# Side-chain swaps in a minibinder against Endonuclease V

The target was bacterial Endonuclease V.

Target sequence: METFKEEQKKWQSQIVLTPNFDLTEIKIVAGVDLAYWSEEGADFGVCSIILINYVTKEVIESVSVADRITVPYHPGYLAFRELPLILKAAVCLKHQPDIYMFDGNGFLHPLNMGIATHASFYLNKPTIGVAKTFFNLKGIEFVMPANKIGGYTLIEADGLVYGASLRTRENVKPVFVSCGNWIDLETALAITMALVTKDSRLPMTTRLADLETHKQRKLLKNTP

Starting binder: MNEDYFVDRENGGWDYLSLSNLPPFSPAEQERVFDRREREIERLAERLAGSALAPYAPRLLRDLRRRLAARRRRARAAERRR

Predicted structure:
């Protein structure tokens, strides 16, 4: 547990909120999500990664990996339970994504080490967090963005920007976008909006990953 | 679509499907993909050794290496039958 907090503190100072890539060169964006279950006193999870062609919006590849979760649960350190599955799934990809998008937070998190940010240091790739619900960090609140496609408000306190509340479609609840690493917020918002379709407020990357994890969990729980 | 993976529940892993909407890789492209994955596993091993996940690295790396080797054998066998 002390080694977990020490790692978060060490990498907090190494977060880079500027792109290390050229947006015009982005070809493949990964969506990442996980699902969990318990069976006979053991914890299990499945991680799904969906690769999207950024230009055509077609699915390139889908990978899911399930495994027993052996890292002990500790409040505030959930990421350490998730990372082994994420890393196993990422190594199984046939195509290399340019950016990973997570269903969850990046910089908008204690020690700025949400799953999107934390995973970047293991994946060595730029990351974005897109969360379905607001994480109330340090009592910081969000302002509801204007009811228009692409309307957003910054989530900030004491001169530091943690992310944005983004209205991806009219008349829908906002999503909460944060940088993970090696990206700025403007670019993260643009990539998120580019991957939203008319059928959902969620970008297709994380939406499809979420659907796949639920499908795989259901199948795996029902396997004799 | 292509199906590339399996998982053995009793040997520390779970089954999986990898589906692709792109044309299948040529034999040479597949070998380059496997070579790249091997390099990625070794880079990950170095990163894990210096991380808070170091205690969990031996099982994770063993599983990755076993899975990659098995997938490579399957791909080569399927190539010979075409």
């Amino acid at each position: 547990m002390e080694t977990f907090k020490e790692e978060q503190k060490k990498w907090q100072s190494q977060i880079v909120l500027t792109p290390n890539f050229d947006l015009t060169e982005i070809k493949i964006v990964a969506g990442v999500d996980l699902a969990y279950w318990s069976e006979e006193g053991a914890d299990f999870g499945v991680c799904s990664i969906i690769l999207i062609n950024y230009v055509t919006k077609e699915v390139i590849e889908s990978v899911s990996v399930a495994d027993r979760i052996t890292v002990p649960y500790h409040p505030g350190y959930l990421a350490f339970r998730e990372l082994p599955l994420i890393l196993k799934a990422a190594v199984c990809l046939k195509h290399q994504p340019d950016i990973y998008m997570f269903d969850g937070n990046g910089f908008l998190h204690p020690l700025n080490m949400g799953i999107a940010t934390h995973a970047s240091f293991y994946l060595n790739k730029p990351t974005i967090g897109v969360a379905k619900t607001f994480f109330n960090l340090k009592g910081i609140e969000f302002v509801m963005p204007a009811n228009k496609i692409g309307g957003y408000t910054l989530i900030e306190a004491d001169g530091l920007v943690y992310g944005a509340s983004l209205r991806t479609r009219e008349n829908v609840k906002p999503v909460f976008v944060s940088c993970g690493n090696w990206i700025d917020l403007e670019t993260a918002l643009a990539i998120t909006m580019a991957l939203v379709t008319k059928d959902s407020r969620l970008p297709m990357t994380t939406r499809l990953a979420d659907l796949e994890t639920h499908k795989q969990r259901k199948l795996l729980k029902n396997t004799p | 679509m292509n199906e590339d993976y399996f998982v053995d529940r009793e040997n520390g892993g779970w089954d999986y499907l990898s589906l692709s909407n792109l044309p299948p890789f040529s034999p040479a492209e597949q070998e380059r993909v496997f070579d790249r994955r091997e390099r990625e596993i070794e880079r990950l091993a170095e990163r894990l050794a210096g991380s808070a996940l170091a205690p969990y690295a031996p099982r994770l790396l063993r599983d990755l290496r076993r899975r990659l080797a098995a997938r490579r054998r399957r791909a080569r066998a399927a190539e010979r039958r075409r």

Nothing was measured at the bench: every structure and outcome here is a computed prediction.

## The second helix and the pairing strand

R59K, in the binder's second helix, ranked about level with the starting design, which remained the parent. Lysine kept the salt bridge that arginine had made with target Asp67, though it also sat near the like charge of target Lys88. Either positive side chain apparently served.

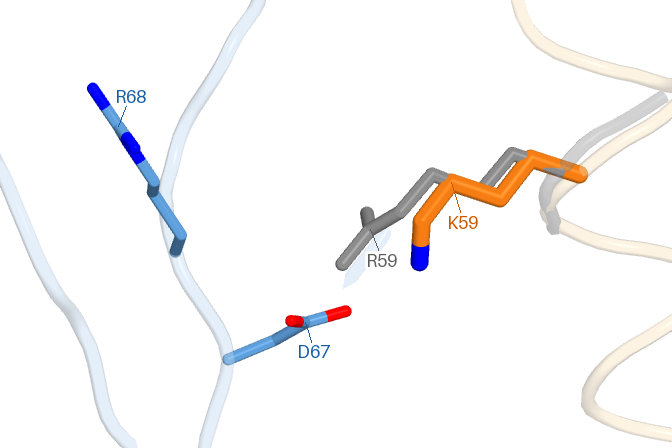
R59K near target Asp67 and Arg68, with the old side chain in gray, the new one in orange and target residues in blue. Throughout, dashed lines are the polar contacts of just the one model drawn; the text counts only contacts that most of the models share.

Y16V, in the binder's second strand, left the ranking essentially unchanged and was not kept. Tyrosine had rested against target Gln216, whereas valine lay against target Val65 and Cys92. The aromatic ring seemed dispensable.

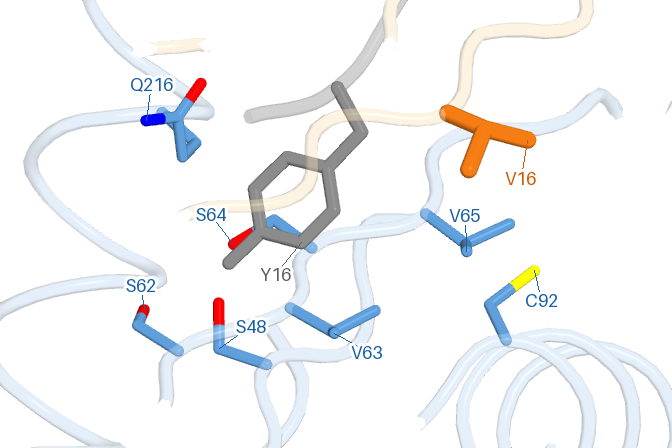
Y16V with target Ser48, Ser62, Val63, Ser64, Val65, Cys92 and Gln216.

D15L/L19I, on the same strand, ranked higher and became the parent. Binder Asp15 had only grazed target Ser64 and Ala66, while Leu15 formed a backbone-to-backbone hydrogen bond with Ala66 and packed against target Leu220. Binder position 19 kept its backbone bond to target Ser62, and a few polar contacts elsewhere disappeared. Leucine and isoleucine may have steadied the strand pairing, since aspartate is a poor strand former, but neither swap was tested alone.

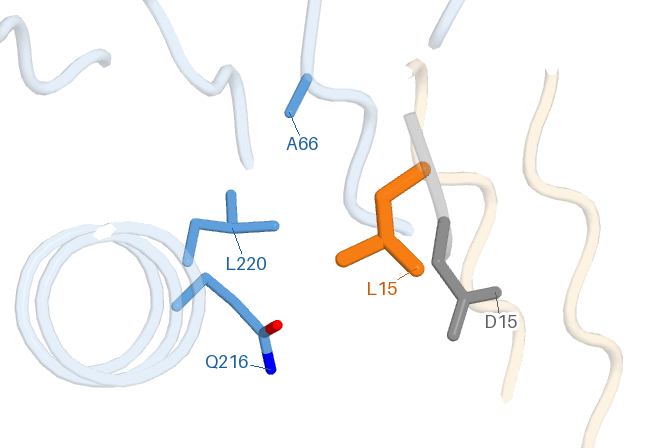
D15L with target Ala66, Gln216 and Leu220.

L17Y made no real difference to the rank, so the parent stood. Both residues at this strand position bonded to target Ser64 through the backbone, an interaction that needs no particular side chain.

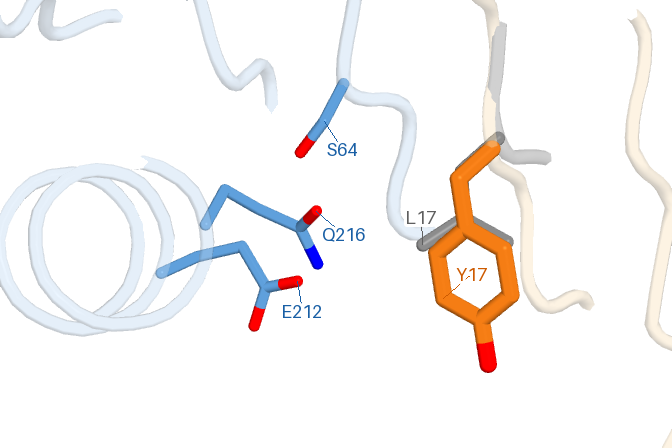
L17Y with target Ser64, Glu212 and Gln216.

## The helices and the middle of the strand

With R74E, in the second helix, the design ranked about the same, and the swap was dropped. Neither residue made a lasting contact with the target, which probably explains why a full charge reversal was tolerated.

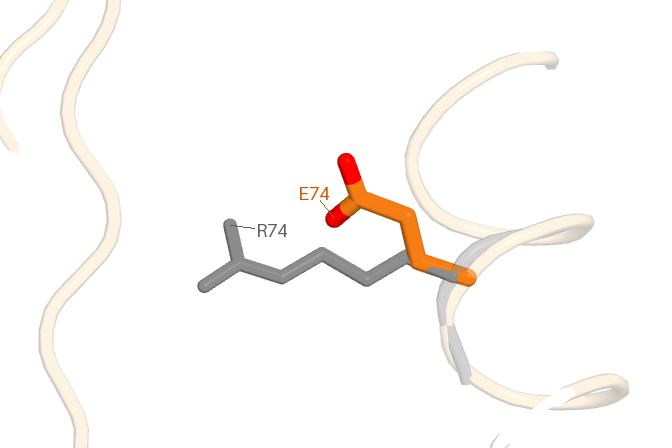
R74E, with no target residue near enough to draw.

L15Y/L64I ranked lower and was discarded. Binder Tyr15 retained leucine's contacts with target Ala66 and Leu220, adding packing against Ala66 and a hydrogen bond to target Gln216. In the second helix, Ile64 touched target Lys88 and Val91 just as leucine had. Binder Arg36 and Arg37 lost or exchanged contacts along target residues 91–94. The extra contacts at position 15 did not make a better design, and the decline could not be assigned to either swap.

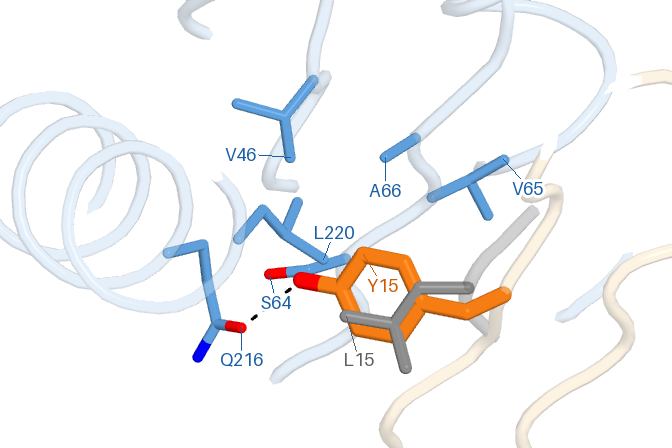
L15Y with target Val46, Ser64, Val65, Ala66, Gln216 and Leu220.

E40P, in the first helix, ranked far lower than the parent. Glutamate had only brushed target Val91 and Gln96, and proline still brushed Val91, so little direct contact was lost. However, binder Arg36 lost its hydrogen bonds to the backbone of target Leu93 and Lys94, and binder Phe25 came off target His95. Proline lacks the amide hydrogen that a helix needs, and it probably distorted the scaffold holding these residues against the target loop.

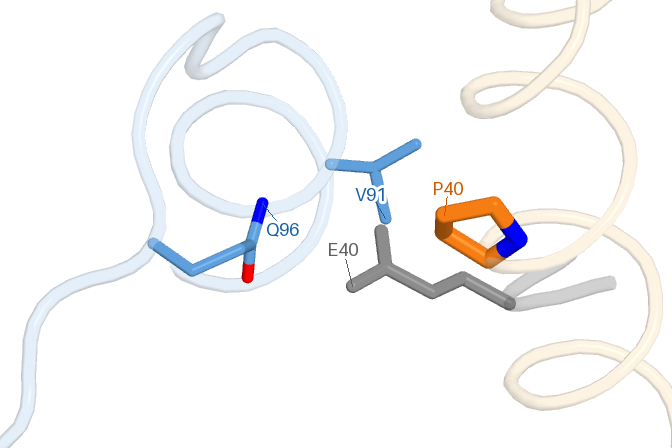
E40P with target Val91 and Gln96.

Back on the strand, L17W ranked on a par with the parent and was not adopted. Tryptophan preserved the backbone bond to target Ser64, but its large ring gained no packing of its own on the target.

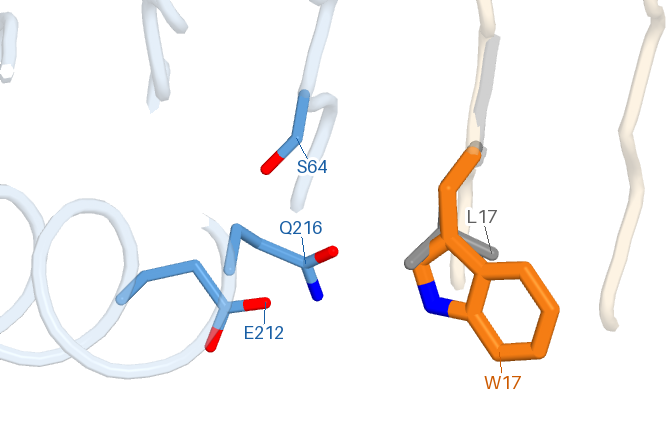
L17W with target Ser64, Glu212 and Gln216.

L17V also left the rank about where it was, and leucine stayed. The bond to target Ser64 persisted once more. With branched and aromatic residues faring alike, binder position 17 appeared to contribute mainly its backbone.

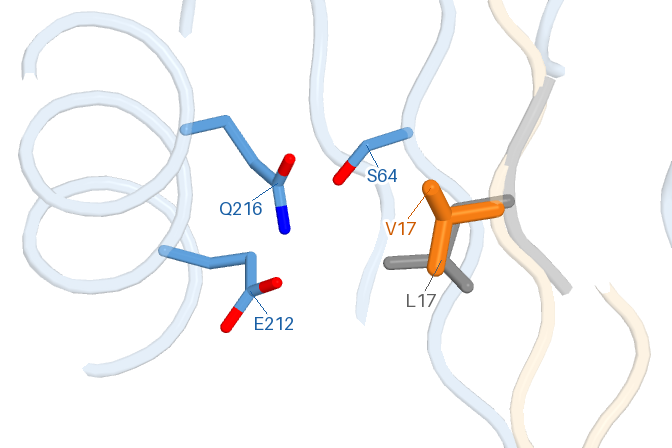
L17V with target Ser64, Glu212 and Gln216.

The first-helix variant R43N/R47Q ranked much like the parent and was set aside. Binder Asn43 gave up arginine's hydrogen bond to the backbone of target Tyr122. Binder Gln47 no longer reached target Trp11, but it still lay against Tyr122 and bonded to the backbone of target Phe121. Neither positive charge seemed necessary, and glutamine's amide could stand in as a hydrogen-bond donor.

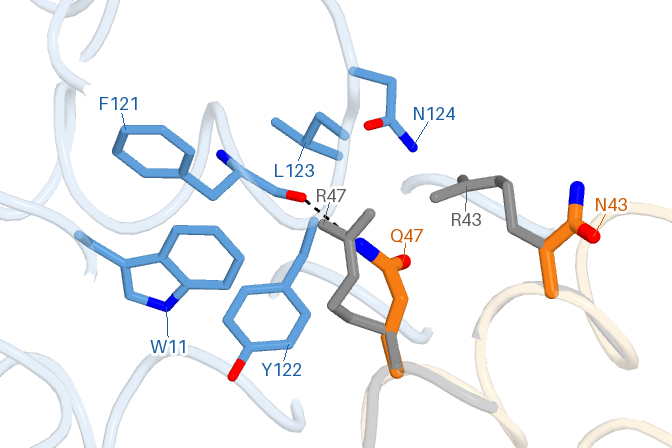
R43N/R47Q with target Trp11, Phe121, Tyr122, Leu123 and Asn124.

L64A produced no clear change in rank and was not carried forward. Leucine had packed against target Lys88 and Val91, while alanine hardly reached Val91. Either this packing mattered little or gains elsewhere offset it, such as binder Leu53 meeting target Pro84.

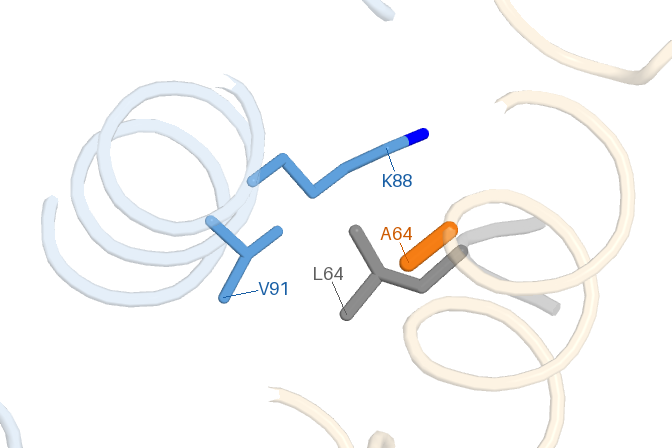
L64A with target Lys88 and Val91.

L15A/L60F came out roughly even with the parent, which was retained. Binder Ala15 kept the backbone bond to target Ala66 but lost the contact with target Leu220. In the second helix, Phe60 spread across target Pro84, Leu87 and Lys88, where leucine had packed only against Lys88. A loss and a gain may have cancelled, or both swaps may have been neutral.

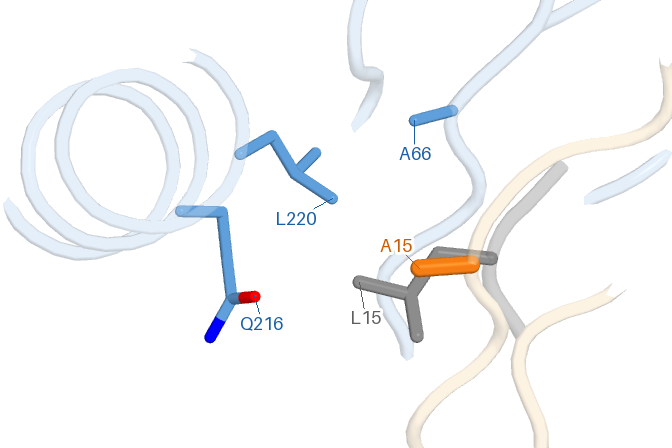
L15A with target Ala66, Gln216 and Leu220.

## The strand and the connecting loops

Y16A ranked higher and became the parent, with D15L/L19I still in place. In the outgoing parent, binder Tyr16 had lain against target Val65 and Cys92; alanine only skimmed these and Ser64. Its binder neighbors gained contacts: Trp14 with target Lys88, Leu15 with target Ala66, and Ser18 through a hydrogen bond to target Glu61. Removing bulk may have let the strand settle better. Valine had brought no such benefit, perhaps because it still filled that space, though it was tested in a different parent.

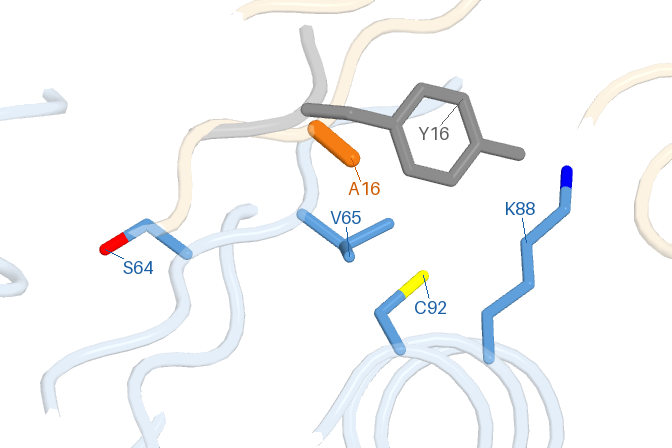
Y16A with target Ser64, Val65, Lys88 and Cys92.

L53F, in the loop between the binder's helices, ranked lower and was rejected. Leucine had sat against target Phe80 and Leu83. Phenylalanine kept both and added target Pro84, His118 and Tyr122, so the contacts alone did not explain the drop. The rigid ring may have fitted this largely hydrophobic patch less comfortably.

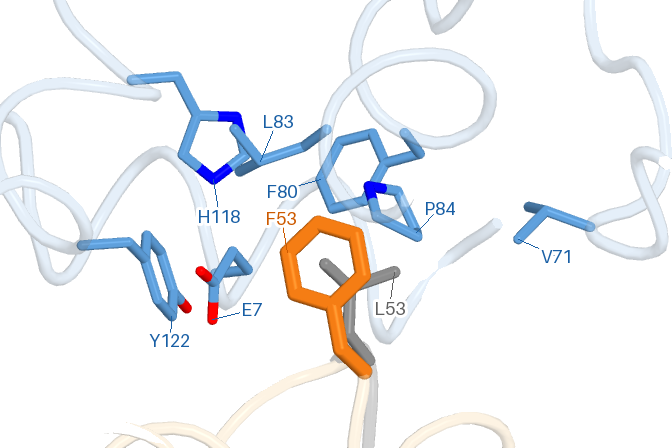
L53F with target Glu7, Val71, Phe80, Leu83, Pro84, His118 and Tyr122.

The ranking held about steady with E40K, and the parent was kept. Lysine made a hydrogen bond to target Gln96, which glutamate had scarcely touched. Tolerance of the opposite charge suggested that proline's earlier penalty came from its effect on the helix.

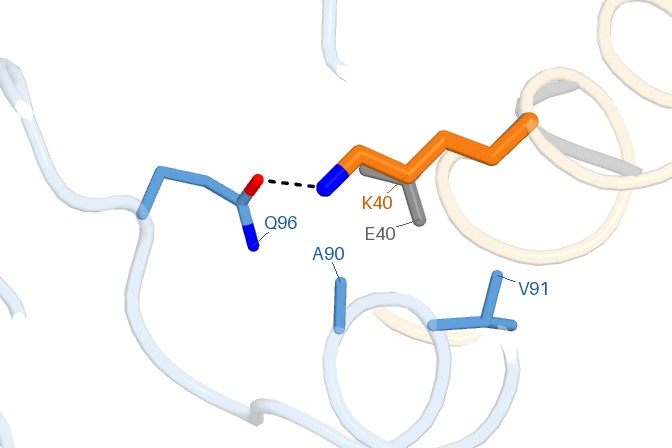
E40K with target Ala90, Val91 and Gln96.

N21K, in the loop after the pairing strand, ranked alongside the parent without replacing it. Asparagine's hydrogen bond to the backbone of target Val59 was lost, while the backbone-to-backbone bond with target Ile60 survived. The side-chain bond appeared expendable.

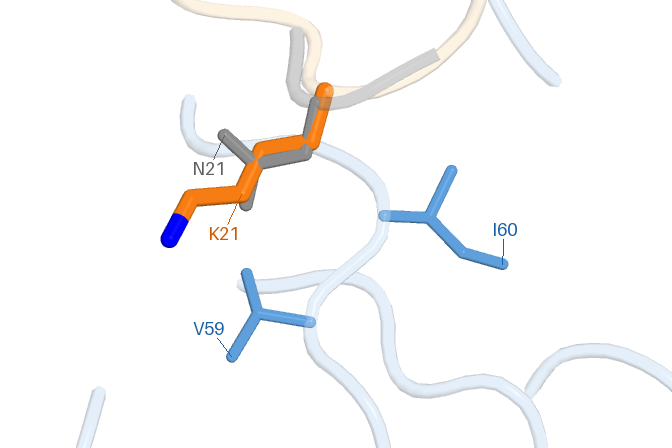
N21K with target Val59 and Ile60.

S18Y/R67M ranked far lower and was dropped. On the strand, Tyr18 traded serine's hydrogen bond to target Glu61 for packing against target Val63. In the second helix, Met67 touched target Cys92 as arginine had. Farther away, binder Arg47 lost its contacts with target Trp11 and the Phe121 backbone. A bulky ring could have disturbed the strand's fit, but a cost from removing the charge at binder position 67 could not be excluded.

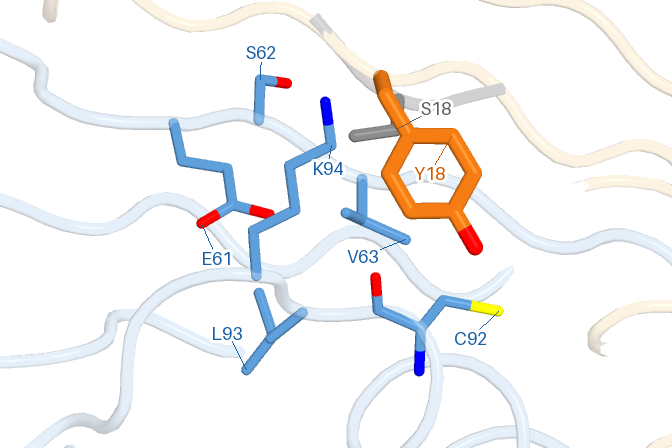
S18Y with target Glu61, Ser62, Val63, Cys92, Leu93 and Lys94.

The variant L22V/R47W fell far below the parent in rank. The shorter Val22, in the loop after the binder's strand, kept target Ile60 but lost target His95. Binder Trp47 packed against target Trp11, Phe121 and Tyr122 without the hydrogen bond to the Phe121 backbone that both arginine and glutamine had made. Binder Trp14 also shifted from target Val65, Asp67 and Lys88 toward Ala66 and Leu220. Either swap, or both, could have caused the decline.

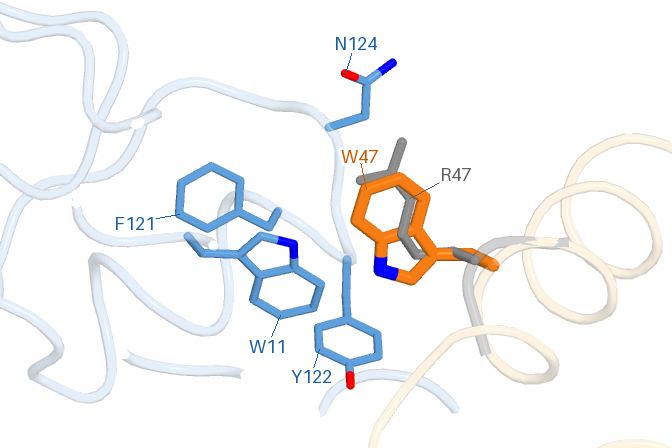
R47W with target Trp11, Phe121, Tyr122 and Asn124.

## The whole interface

The best design carried D15L/Y16A/L19I and ranked far higher than the start, with a confidently predicted interface.

Final binder: MNEDYFVDRENGGWLALSISNLPPFSPAEQERVFDRREREIERLAERLAGSALAPYAPRLLRDLRRRLAARRRRARAAERRR

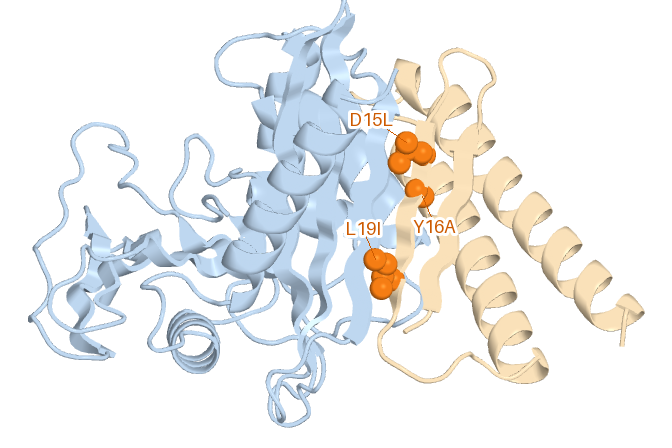
The final complex, with the target in pale blue, the binder in pale orange and the side chains changed from the start as orange spheres.

The predictions favored a binder strand paired with the target's, with binder Leu15, Leu17 and Ile19 bonding through their backbones to target Ala66, Ser64 and Ser62. Both improvements arose there: leucine at 15 together with isoleucine at 19, and a small alanine at 16. Binder position 17 accepted aliphatic and aromatic side chains alike. In the best model, binder Trp14 supplied broad packing and the small, polar Ser18 bonded to target Glu61.

Around the strand, the favored design placed hydrophobic binder residues Leu22 against target Ile60 and His95, and Leu53 against target Phe80 and Leu83. Binder position 47 suited a flexible donor to the target Phe121 backbone, either arginine or glutamine, and position 59 took either positive residue opposite target Asp67. Binder Arg36 and Arg37 held the backbone of target residues 91–93, although neither was swapped.

The predictions argued against proline at binder position 40 and phenylalanine at 53. They also disfavored L15Y/L64I, S18Y/R67M and L22V/R47W, known only as pairs. Overall they favored an intact helix and a well-seated strand, while larger side chains that added contacts did not reliably raise the rank.